Side-chain choices in a minibinder against a hemerythrin-like protein

A cysteine, flanked by aliphatic and charged side chains, sits in the middle of a helical face of the target, a hemerythrin-like metal-binding domain-containing protein from Lachnospiraceae. A minibinder of 69 residues was modelled against this face, meeting it mainly through its second and third helices.

Target sequence: MFDFKFDWCKEMECGVPAIDDQHQILFHIGREMEQLIMHGCQNATTKELLDIVCELREYTSYHFYTEEDLMLKYNYPETDQHKQSHAVFRASIIDIDLPRLGKHPEEMVPQIKDHLQDFLFNHVMVEDQALGRYLVSSMKE

Starting binder sequence: MEPTDEELDAQVRELFEAYGVTSLDPDDLEDGLEVLDAVTRPPEGESLDVQARRFRAFRDILDEIRAAQ

The predicted pose of the binder on its target:
């Protein structure tokens, strides 16, 4: 039985609907990579590999924009640290070596998947829980 | 000041045309992946919103190329 890690659950919600919806989209992208691994990455077409990377690049940029816009609007005290976390992860996603992905998907897809998994679990369970508590409190004022 | 979705689409199309990317054939795409790697890097200093929209335009054009095959 394949060990799926990208299982969204309600306890991961931070209380800000836009952020929670976008986290679910990112988990879905992670699940797409798990499905490629389960079915054998060498069987993936180049189009499928590009779609996943471009989808990941698009939605991480969109998601980070959403959070950074909210942090600015509500003067989140930890904005600089949170933005730095975003910048580090985003740089790694932009720097994915597409030629190597095409030649060695069996090595690259698991690496990208594990990287996203590590980031999202810390991001969702630590950083965005703190942000969510702050935003929910600030929006009630 | 910020580009429209139409301007971003046109910019991405110009890059695909300039680099001659018209097929997702695996034999052509090994060299094409080097080209696509170069053309998908966002301009330095581009906002996250514009970058997301640029990547969306890129995906839309890939879908068009696939559909034309």

All structures and outcomes here were computed by structure prediction, and none was measured in an experiment. Mutations always refer to the binder, and each trial was made from, and compared with, the best design up to that point, called the working design.

1. Leu24Ile/Pro42Leu/Asp49Leu/Arg66Ile altered two loop and two helix 3 positions. Leu24 and Arg66 had touched target Lys47, Pro42 target Ile94, and Asp49 target Tyr65. Predicted binding improved, and this became the working design. Binder Leu49 reached both Tyr62 and Tyr65 of the target, Ile24 shifted to target Thr46, Ile66 stayed on target Lys47, and Leu42 had no lasting contact. Leucine plausibly suited the aromatic pair better than aspartate, although no mutation was isolated.

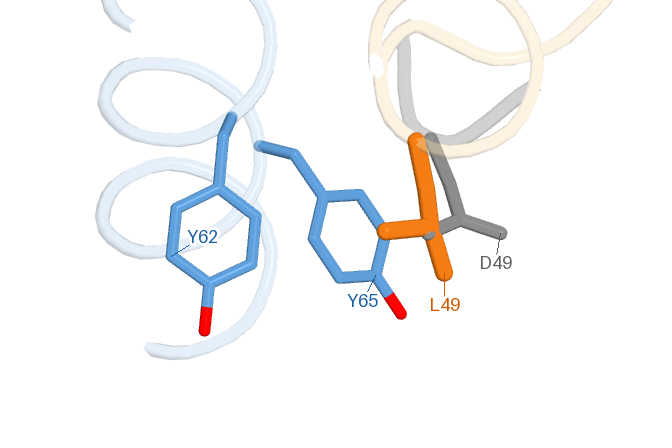
Asp49Leu beside target Tyr62 and Tyr65, with the old side chain gray, the new one orange and target residues blue. Only one of the repeated predictions is pictured each time, with dashes for its possible hydrogen bonds; the text goes by what most predictions agree on, which may be fewer bonds.

2. Phe55Met/Arg56Pro/Phe58Met/Asp63Glu changed helix 3, where both phenylalanines had touched target Cys54, and Arg56 and Asp63 had formed salt bridges with target Glu58 and Lys47, respectively. Predicted binding was greatly reduced, and the binder could not be placed reliably. Proline, which lacks a backbone amide hydrogen, may have disrupted the helix.

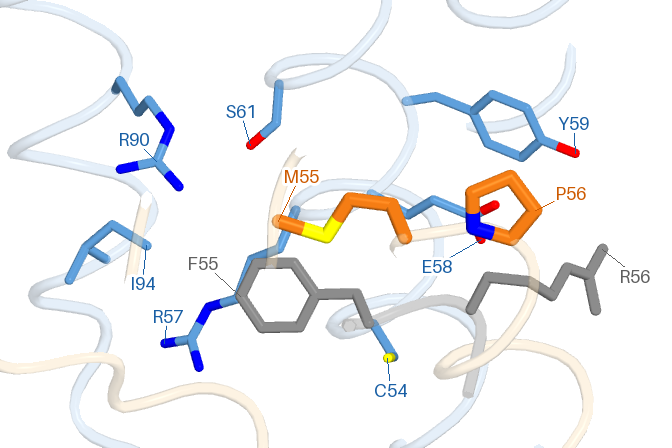
Phe55Met and Arg56Pro, overlaid on the earlier pose, near target Cys54, Arg57 and Glu58.

3. Leu62Asp replaced a helix 3 leucine that rested on target Leu50. This mutation alone was expected to reduce affinity sharply. No dependable binding mode emerged, probably because burying a carboxylate against a leucine strips it of water without supplying a polar partner.

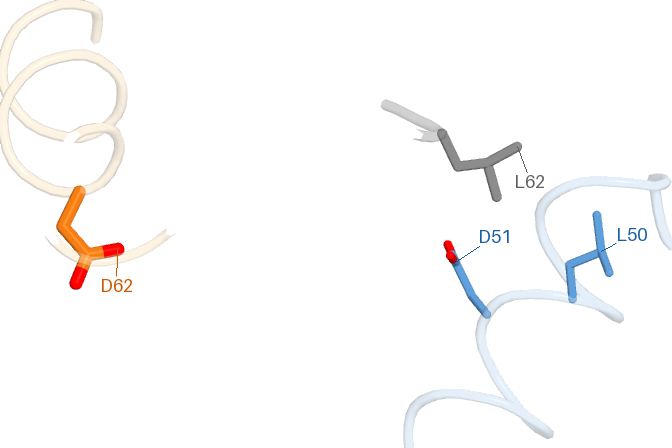
Leu62Asp, overlaid on the earlier pose, beside target Leu50 and Asp51.

4. Leu49Val shortened the binder side chain lying against target Tyr62 and Tyr65. Predicted binding was reduced. Valine still touched both rings, so the contacts did not explain the result; its β-branched shape, less favorable in a helix, may have mattered.

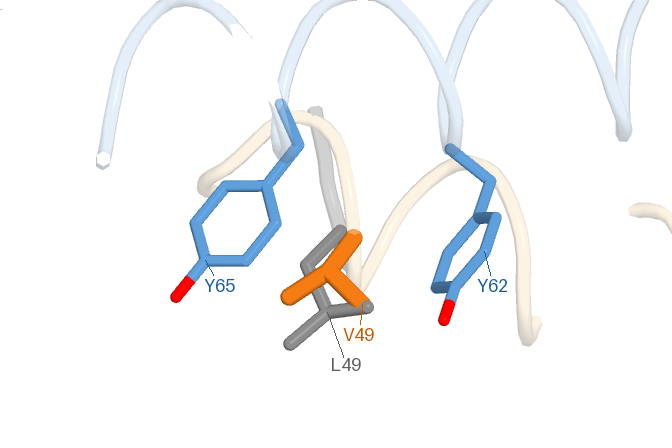
Leu49Val with target Tyr62 and Tyr65.

5. Ile24Leu/Glu30Met/Leu42Pro/Phe55Leu restored two starting loop residues and changed helices 2 and 3. Ile24 had touched target Thr46, and Phe55 target Cys54, Arg57 and Glu58, while the other two lacked steady partners. The combination was expected to enhance affinity greatly and was carried forward. Met30 reached target Pro99 and Gly102, Leu24 spanned target Thr46 and Lys47, and Leu55 kept the phenylalanine's partners. The added nonpolar contact from Met30 may have helped, but its share could not be separated.

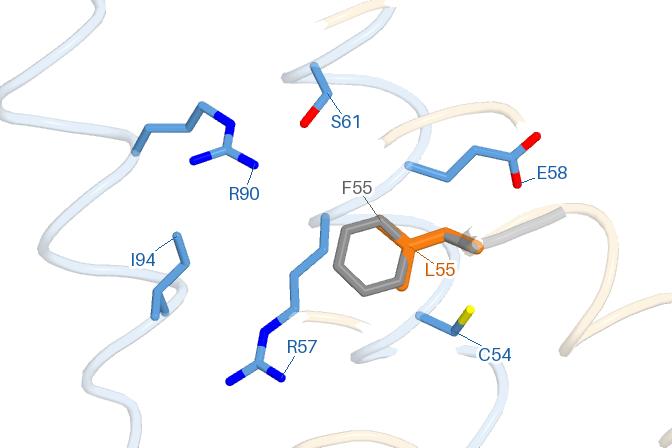
Phe55Leu among target Cys54, Arg57 and Glu58.

6. Leu49Ala left only a methyl group where the binder had met target Tyr62 and Tyr65. Predicted binding was essentially unchanged, and the working design kept leucine. Alanine touched only Tyr65, suggesting that the Tyr62 contact was dispensable and that valine's drawback had been shape rather than size.

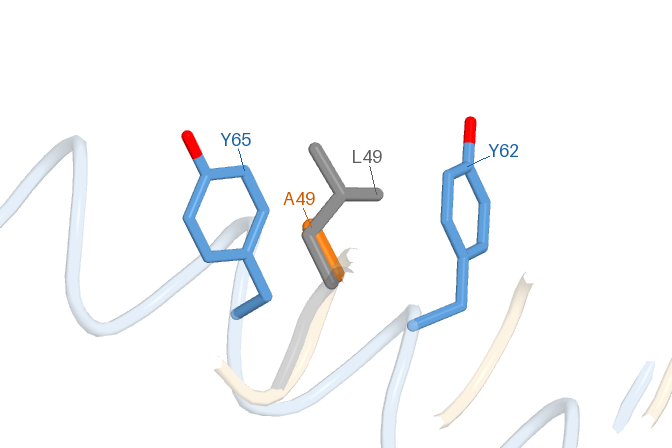
Leu49Ala with target Tyr62 and Tyr65.

7. Gly32Tyr/Leu48Ser/Leu55Asn/Leu62Phe involved both interface helices. Gly32 had grazed target Leu50, Leu62 had rested on it, Leu55 had covered target Cys54, and Leu48 had nestled among target Ser61, Phe64, Tyr65 and Arg90. Predicted binding fell steeply. Ser48 hydrogen-bonded to target Arg90 and Asn55 to the backbone of target Arg57, but Asn55 left the cysteine. Phe62 added target Lys47, and Tyr32 found no stable partner. The new hydrogen bonds perhaps failed to repay the lost nonpolar packing.

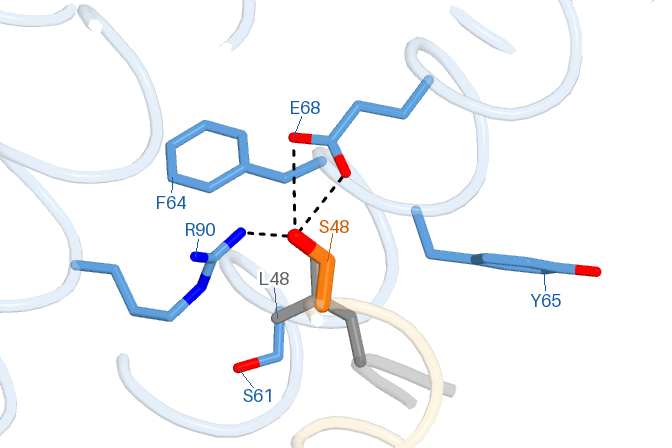
Leu48Ser among target Ser61, Phe64, Tyr65 and Arg90.

8. Thr40Gln/Gln51Trp/Ala52Asn/Leu55Trp enlarged four side chains. Thr40 and Gln51 had hydrogen-bonded to target Arg57 and Arg90, respectively, Ala52 had fitted against target Glu58, Ser61 and Tyr62, and Leu55 against target Cys54. A large reduction in affinity was predicted. The modelled complex was uncertain, and crowding at the center of the interface was one possible cause.

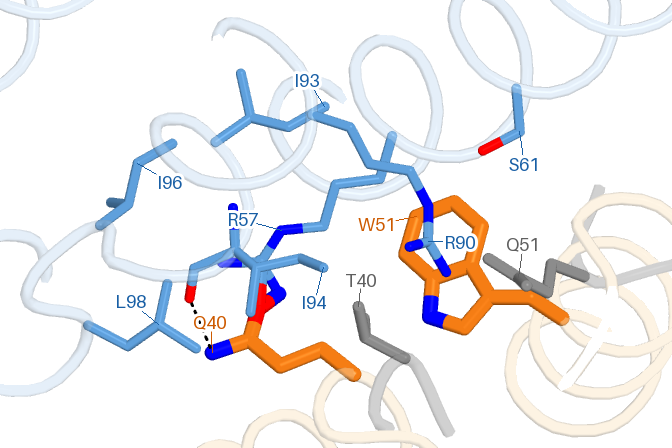
Thr40Gln and Gln51Trp near target Arg57, Arg90 and Ile94.

9. In Leu29Asn/Leu33Met/Leu36Trp/Arg59Asn, the three helix 2 leucines had together covered a patch including target Leu49, Leu50, Val53, Cys54 and Leu98, while Arg59 had paired with target Glu55 and Glu58. Predicted binding was much reduced. Asn29 lost steady contact, although Met33 took over its former partners. Trp36 lay on target Leu50, and Asn59 offered only a hydrogen bond to target Glu58. The helix 2 surface probably no longer fitted as closely.

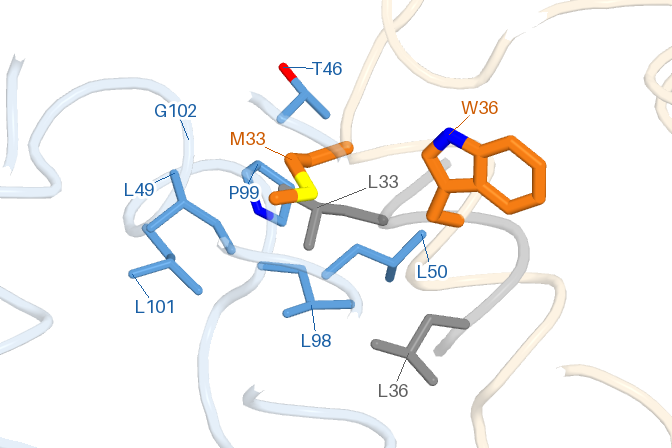
Leu33Met and Leu36Trp near target Leu49, Leu50 and Leu98.

10. Leu24Tyr/Leu29Met/Leu48Val/Arg59Phe spanned the interface. Leu24 and Leu29 had shared target Thr46, Leu48 had touched target Phe64 and Tyr65, and Arg59 had bridged target Glu55 and Glu58. The set was expected to reduce affinity severely. Without a trustworthy structure the cause remained open, though phenylalanine could not have replaced the salt bridges.

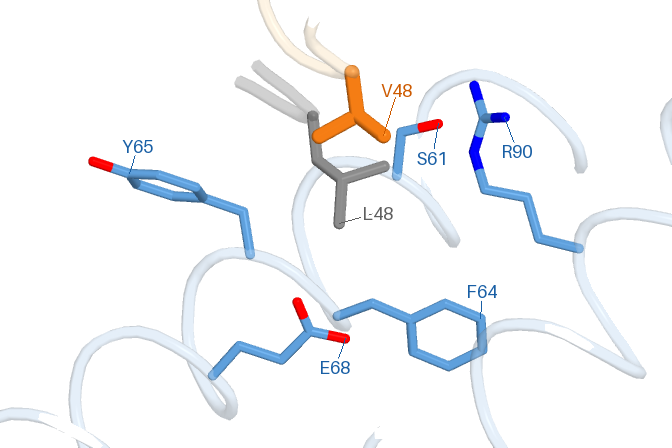
Leu48Val near target Ser61, Phe64, Tyr65 and Arg90.

11. Ile66Glu put an acid near the end of helix 3, where isoleucine had leaned on target Lys47. Predicted binding was improved, and Glu66 entered the working design. Glutamate preserved the packing and added a salt bridge to the same lysine, the likely source of the gain.

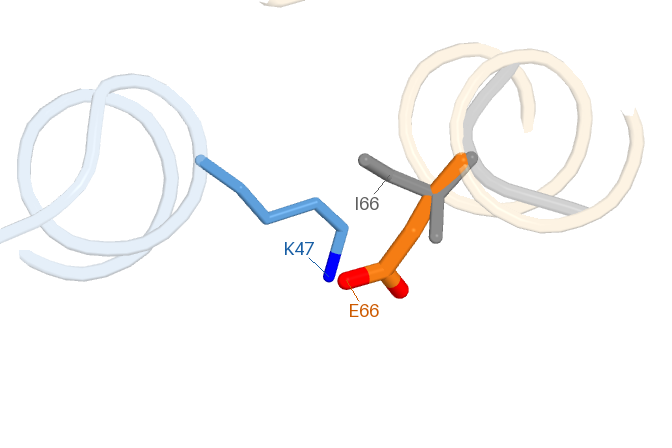
Ile66Glu beside target Lys47.

12. Leu48Pro/Leu49Asp/Leu55Phe/Glu66Leu replaced two leucines touching target Tyr65, the leucine over target Cys54, and the glutamate paired with target Lys47. Predicted binding dropped sharply. Pro48 made only glancing contact, Asp49 missed target Tyr62, Leu66 could form no salt bridge, and binder Gln51 lost its hydrogen bond to target Arg90. Phe55 kept the leucine's partners, so the damage probably arose toward the ends of helix 3.

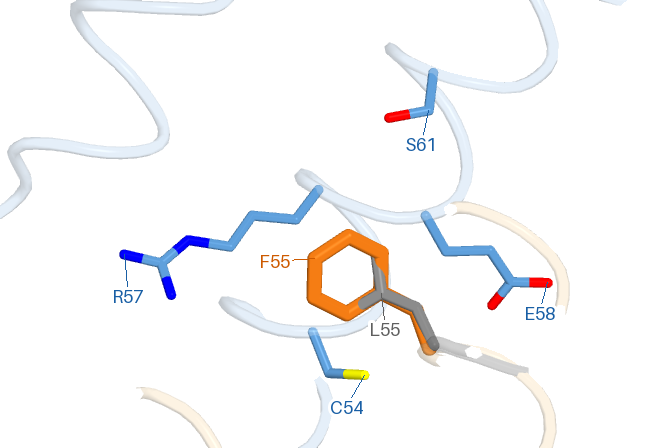
Leu55Phe with target Cys54, Arg57, Glu58 and Ser61.

13. Leu29Tyr/Leu33Arg/Leu55Asp/Leu62His exchanged three leucines gathered around target Leu50, along with Leu55 over target Cys54. The variant was expected to have far lower affinity, and it adopted no well-defined position on the target. Polar and charged groups were presumably poor partners for this nonpolar patch.

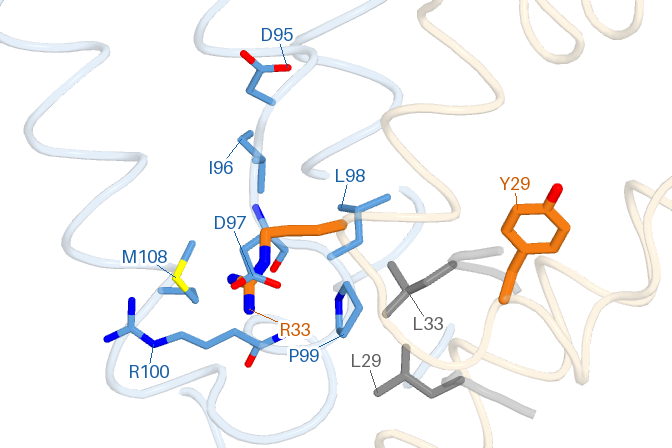
Leu33Arg and Leu29Tyr, overlaid on the earlier pose, near target Asp97, Leu98 and Pro99.

14. In Pro26Leu/Leu36Trp/Arg59Lys/Glu66Trp, Pro26 had brushed target Thr46 and Leu36 had touched target Val53 and Cys54. Arg59 had paired with target Asp51, Glu55 and Glu58, and Glu66 with target Lys47. Predicted binding was greatly reduced. Trp36 again lay on target Leu50, Lys59 scarcely reached target Asp51, and Trp66 touched the target lysine without pairing charges. Both altered packing and lost salt bridges may have contributed.

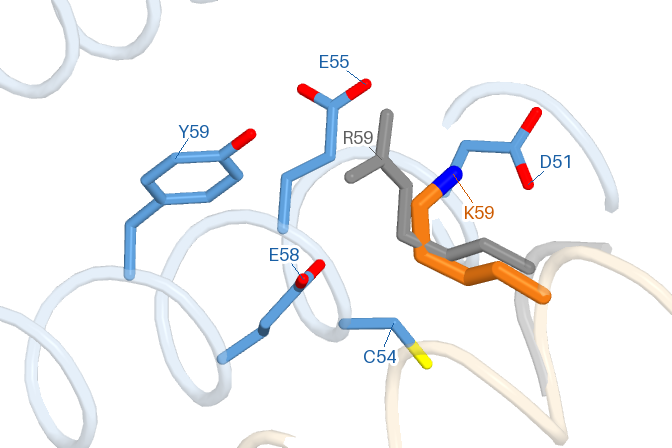
Arg59Lys near target Asp51, Glu55 and Glu58.

15. Arg59His changed only the binder residue bridging target Asp51, Glu55 and Glu58. Predicted binding was about the same, and arginine was retained. Histidine hydrogen-bonded to Asp51 and lay against it and Glu55, suggesting that other polar contacts could stand in for the salt bridges.

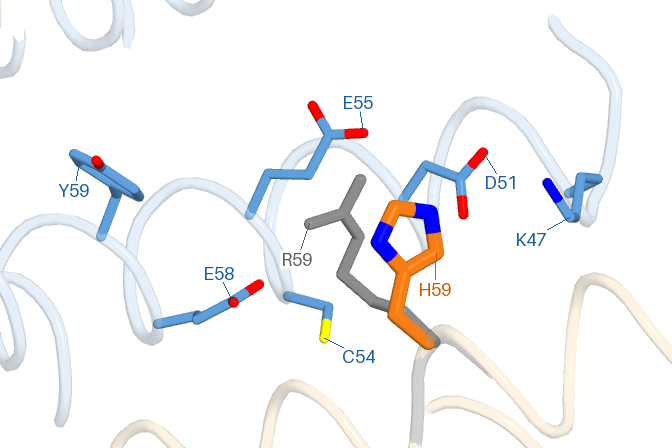
Arg59His near target Asp51, Cys54, Glu55 and Glu58.

16. Leu55Phe, now alone, replaced the leucine touching target Cys54, Arg57 and Glu58. Expected affinity hardly moved, so leucine stayed. Phenylalanine met the same residues, implying that either side chain fitted and that the gain in trial 5 owed more to the other mutations.

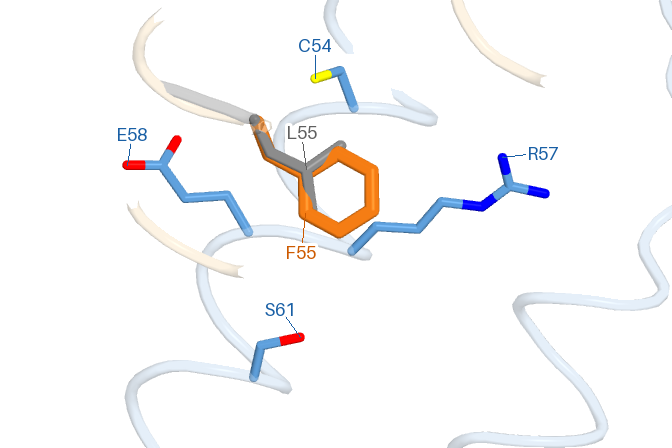
Leu55Phe against target Cys54, Arg57 and Glu58.

17. Asp37Gly/Leu49Lys/Leu55Phe/Phe58Leu altered the aspartate touching target Leu98, the leucine on target Tyr62 and Tyr65, and two residues over target Cys54. Predicted binding was strongly reduced. Gly37 only skimmed target Leu98, Lys49 kept just target Tyr65, and Phe55 exchanged the cysteine for target Ile94, while Leu58 stayed on it. Contacts with target Thr46 were also lost. Glycine may have loosened helix 2, though its effect was not isolated.

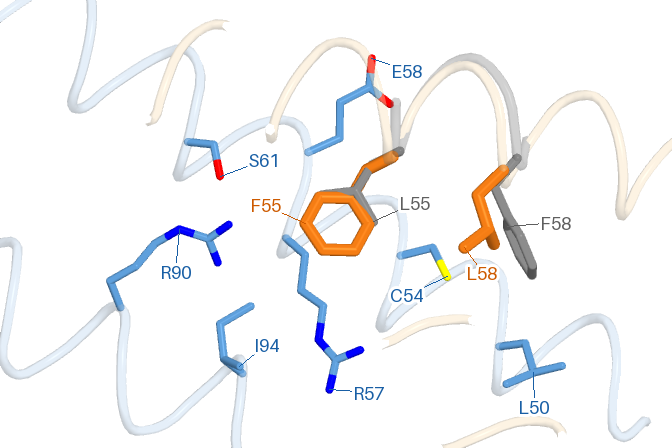
Leu55Phe and Phe58Leu near target Cys54, Arg57, Glu58 and Ile94.

18. Leu36Tyr placed an aromatic ring on helix 2 where leucine had met target Val53 and Cys54. It was expected to reduce affinity greatly. Like tryptophan before it, tyrosine lay on target Leu50 instead, and binder Leu24, Leu29 and Met30 each lost some contact. The space was probably too tight for a large ring.

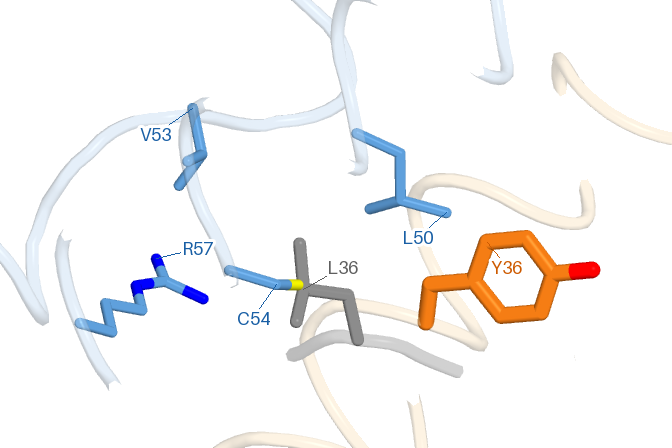
Leu36Tyr among target Leu50, Val53 and Cys54.

19. Met30Phe changed the helix 2 residue resting on target Pro99 and Gly102. Predicted binding was effectively unchanged, and methionine remained. Phenylalanine kept both partners and also reached target Lys103, suggesting that this edge had room for a ring but did not reward it.

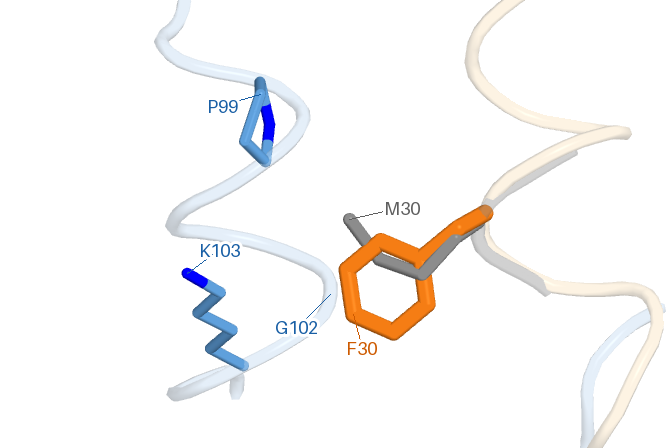
Met30Phe beside target Pro99, Gly102 and Lys103.

The best design overall was that of trial 11. It differed from the start by Glu30Met/Asp49Leu/Phe55Leu/Arg66Glu, had a confidently modelled interface, and was predicted to bind far better.

Final binder sequence: MEPTDEELDAQVRELFEAYGVTSLDPDDLMDGLEVLDAVTRPPEGESLLVQARRLRAFRDILDEIEAAQ

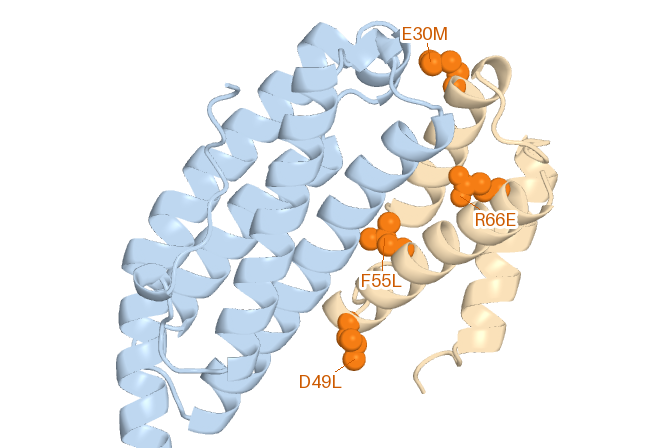
The final complex, with the target pale blue, the binder pale orange and side chains that differ from the start shown as orange spheres.

Against this target, the predictions favored a nonpolar core with polar partners around it. Binder Leu29, Leu33 and Leu62 surrounded target Leu50, while Leu36, Phe58 and either leucine or phenylalanine at position 55 covered target Cys54. Single mutations gave the clearest support for leucine at binder positions 36 and 62. Binder Leu48 met target Phe64 and Tyr65, although it was only ever changed alongside other residues. At the edges, binder position 49 accepted leucine or alanine, and position 30 methionine or phenylalanine.

Among the polar contacts, the predictions favored glutamate at binder position 66 opposite target Lys47, and accepted arginine or histidine at position 59 facing the target's acidic cluster. Binder Thr40 and Gln51 supplied hydrogen bonds to target Arg57 and Arg90. The predictions argued against aspartate at binder position 62, a large aromatic residue at 36 and valine at 49. With less certainty, because those mutations came in groups, they also disfavored polar replacements for the core leucines, bulkier side chains at positions 40, 51 and 52, and new prolines or glycines within the interface helices.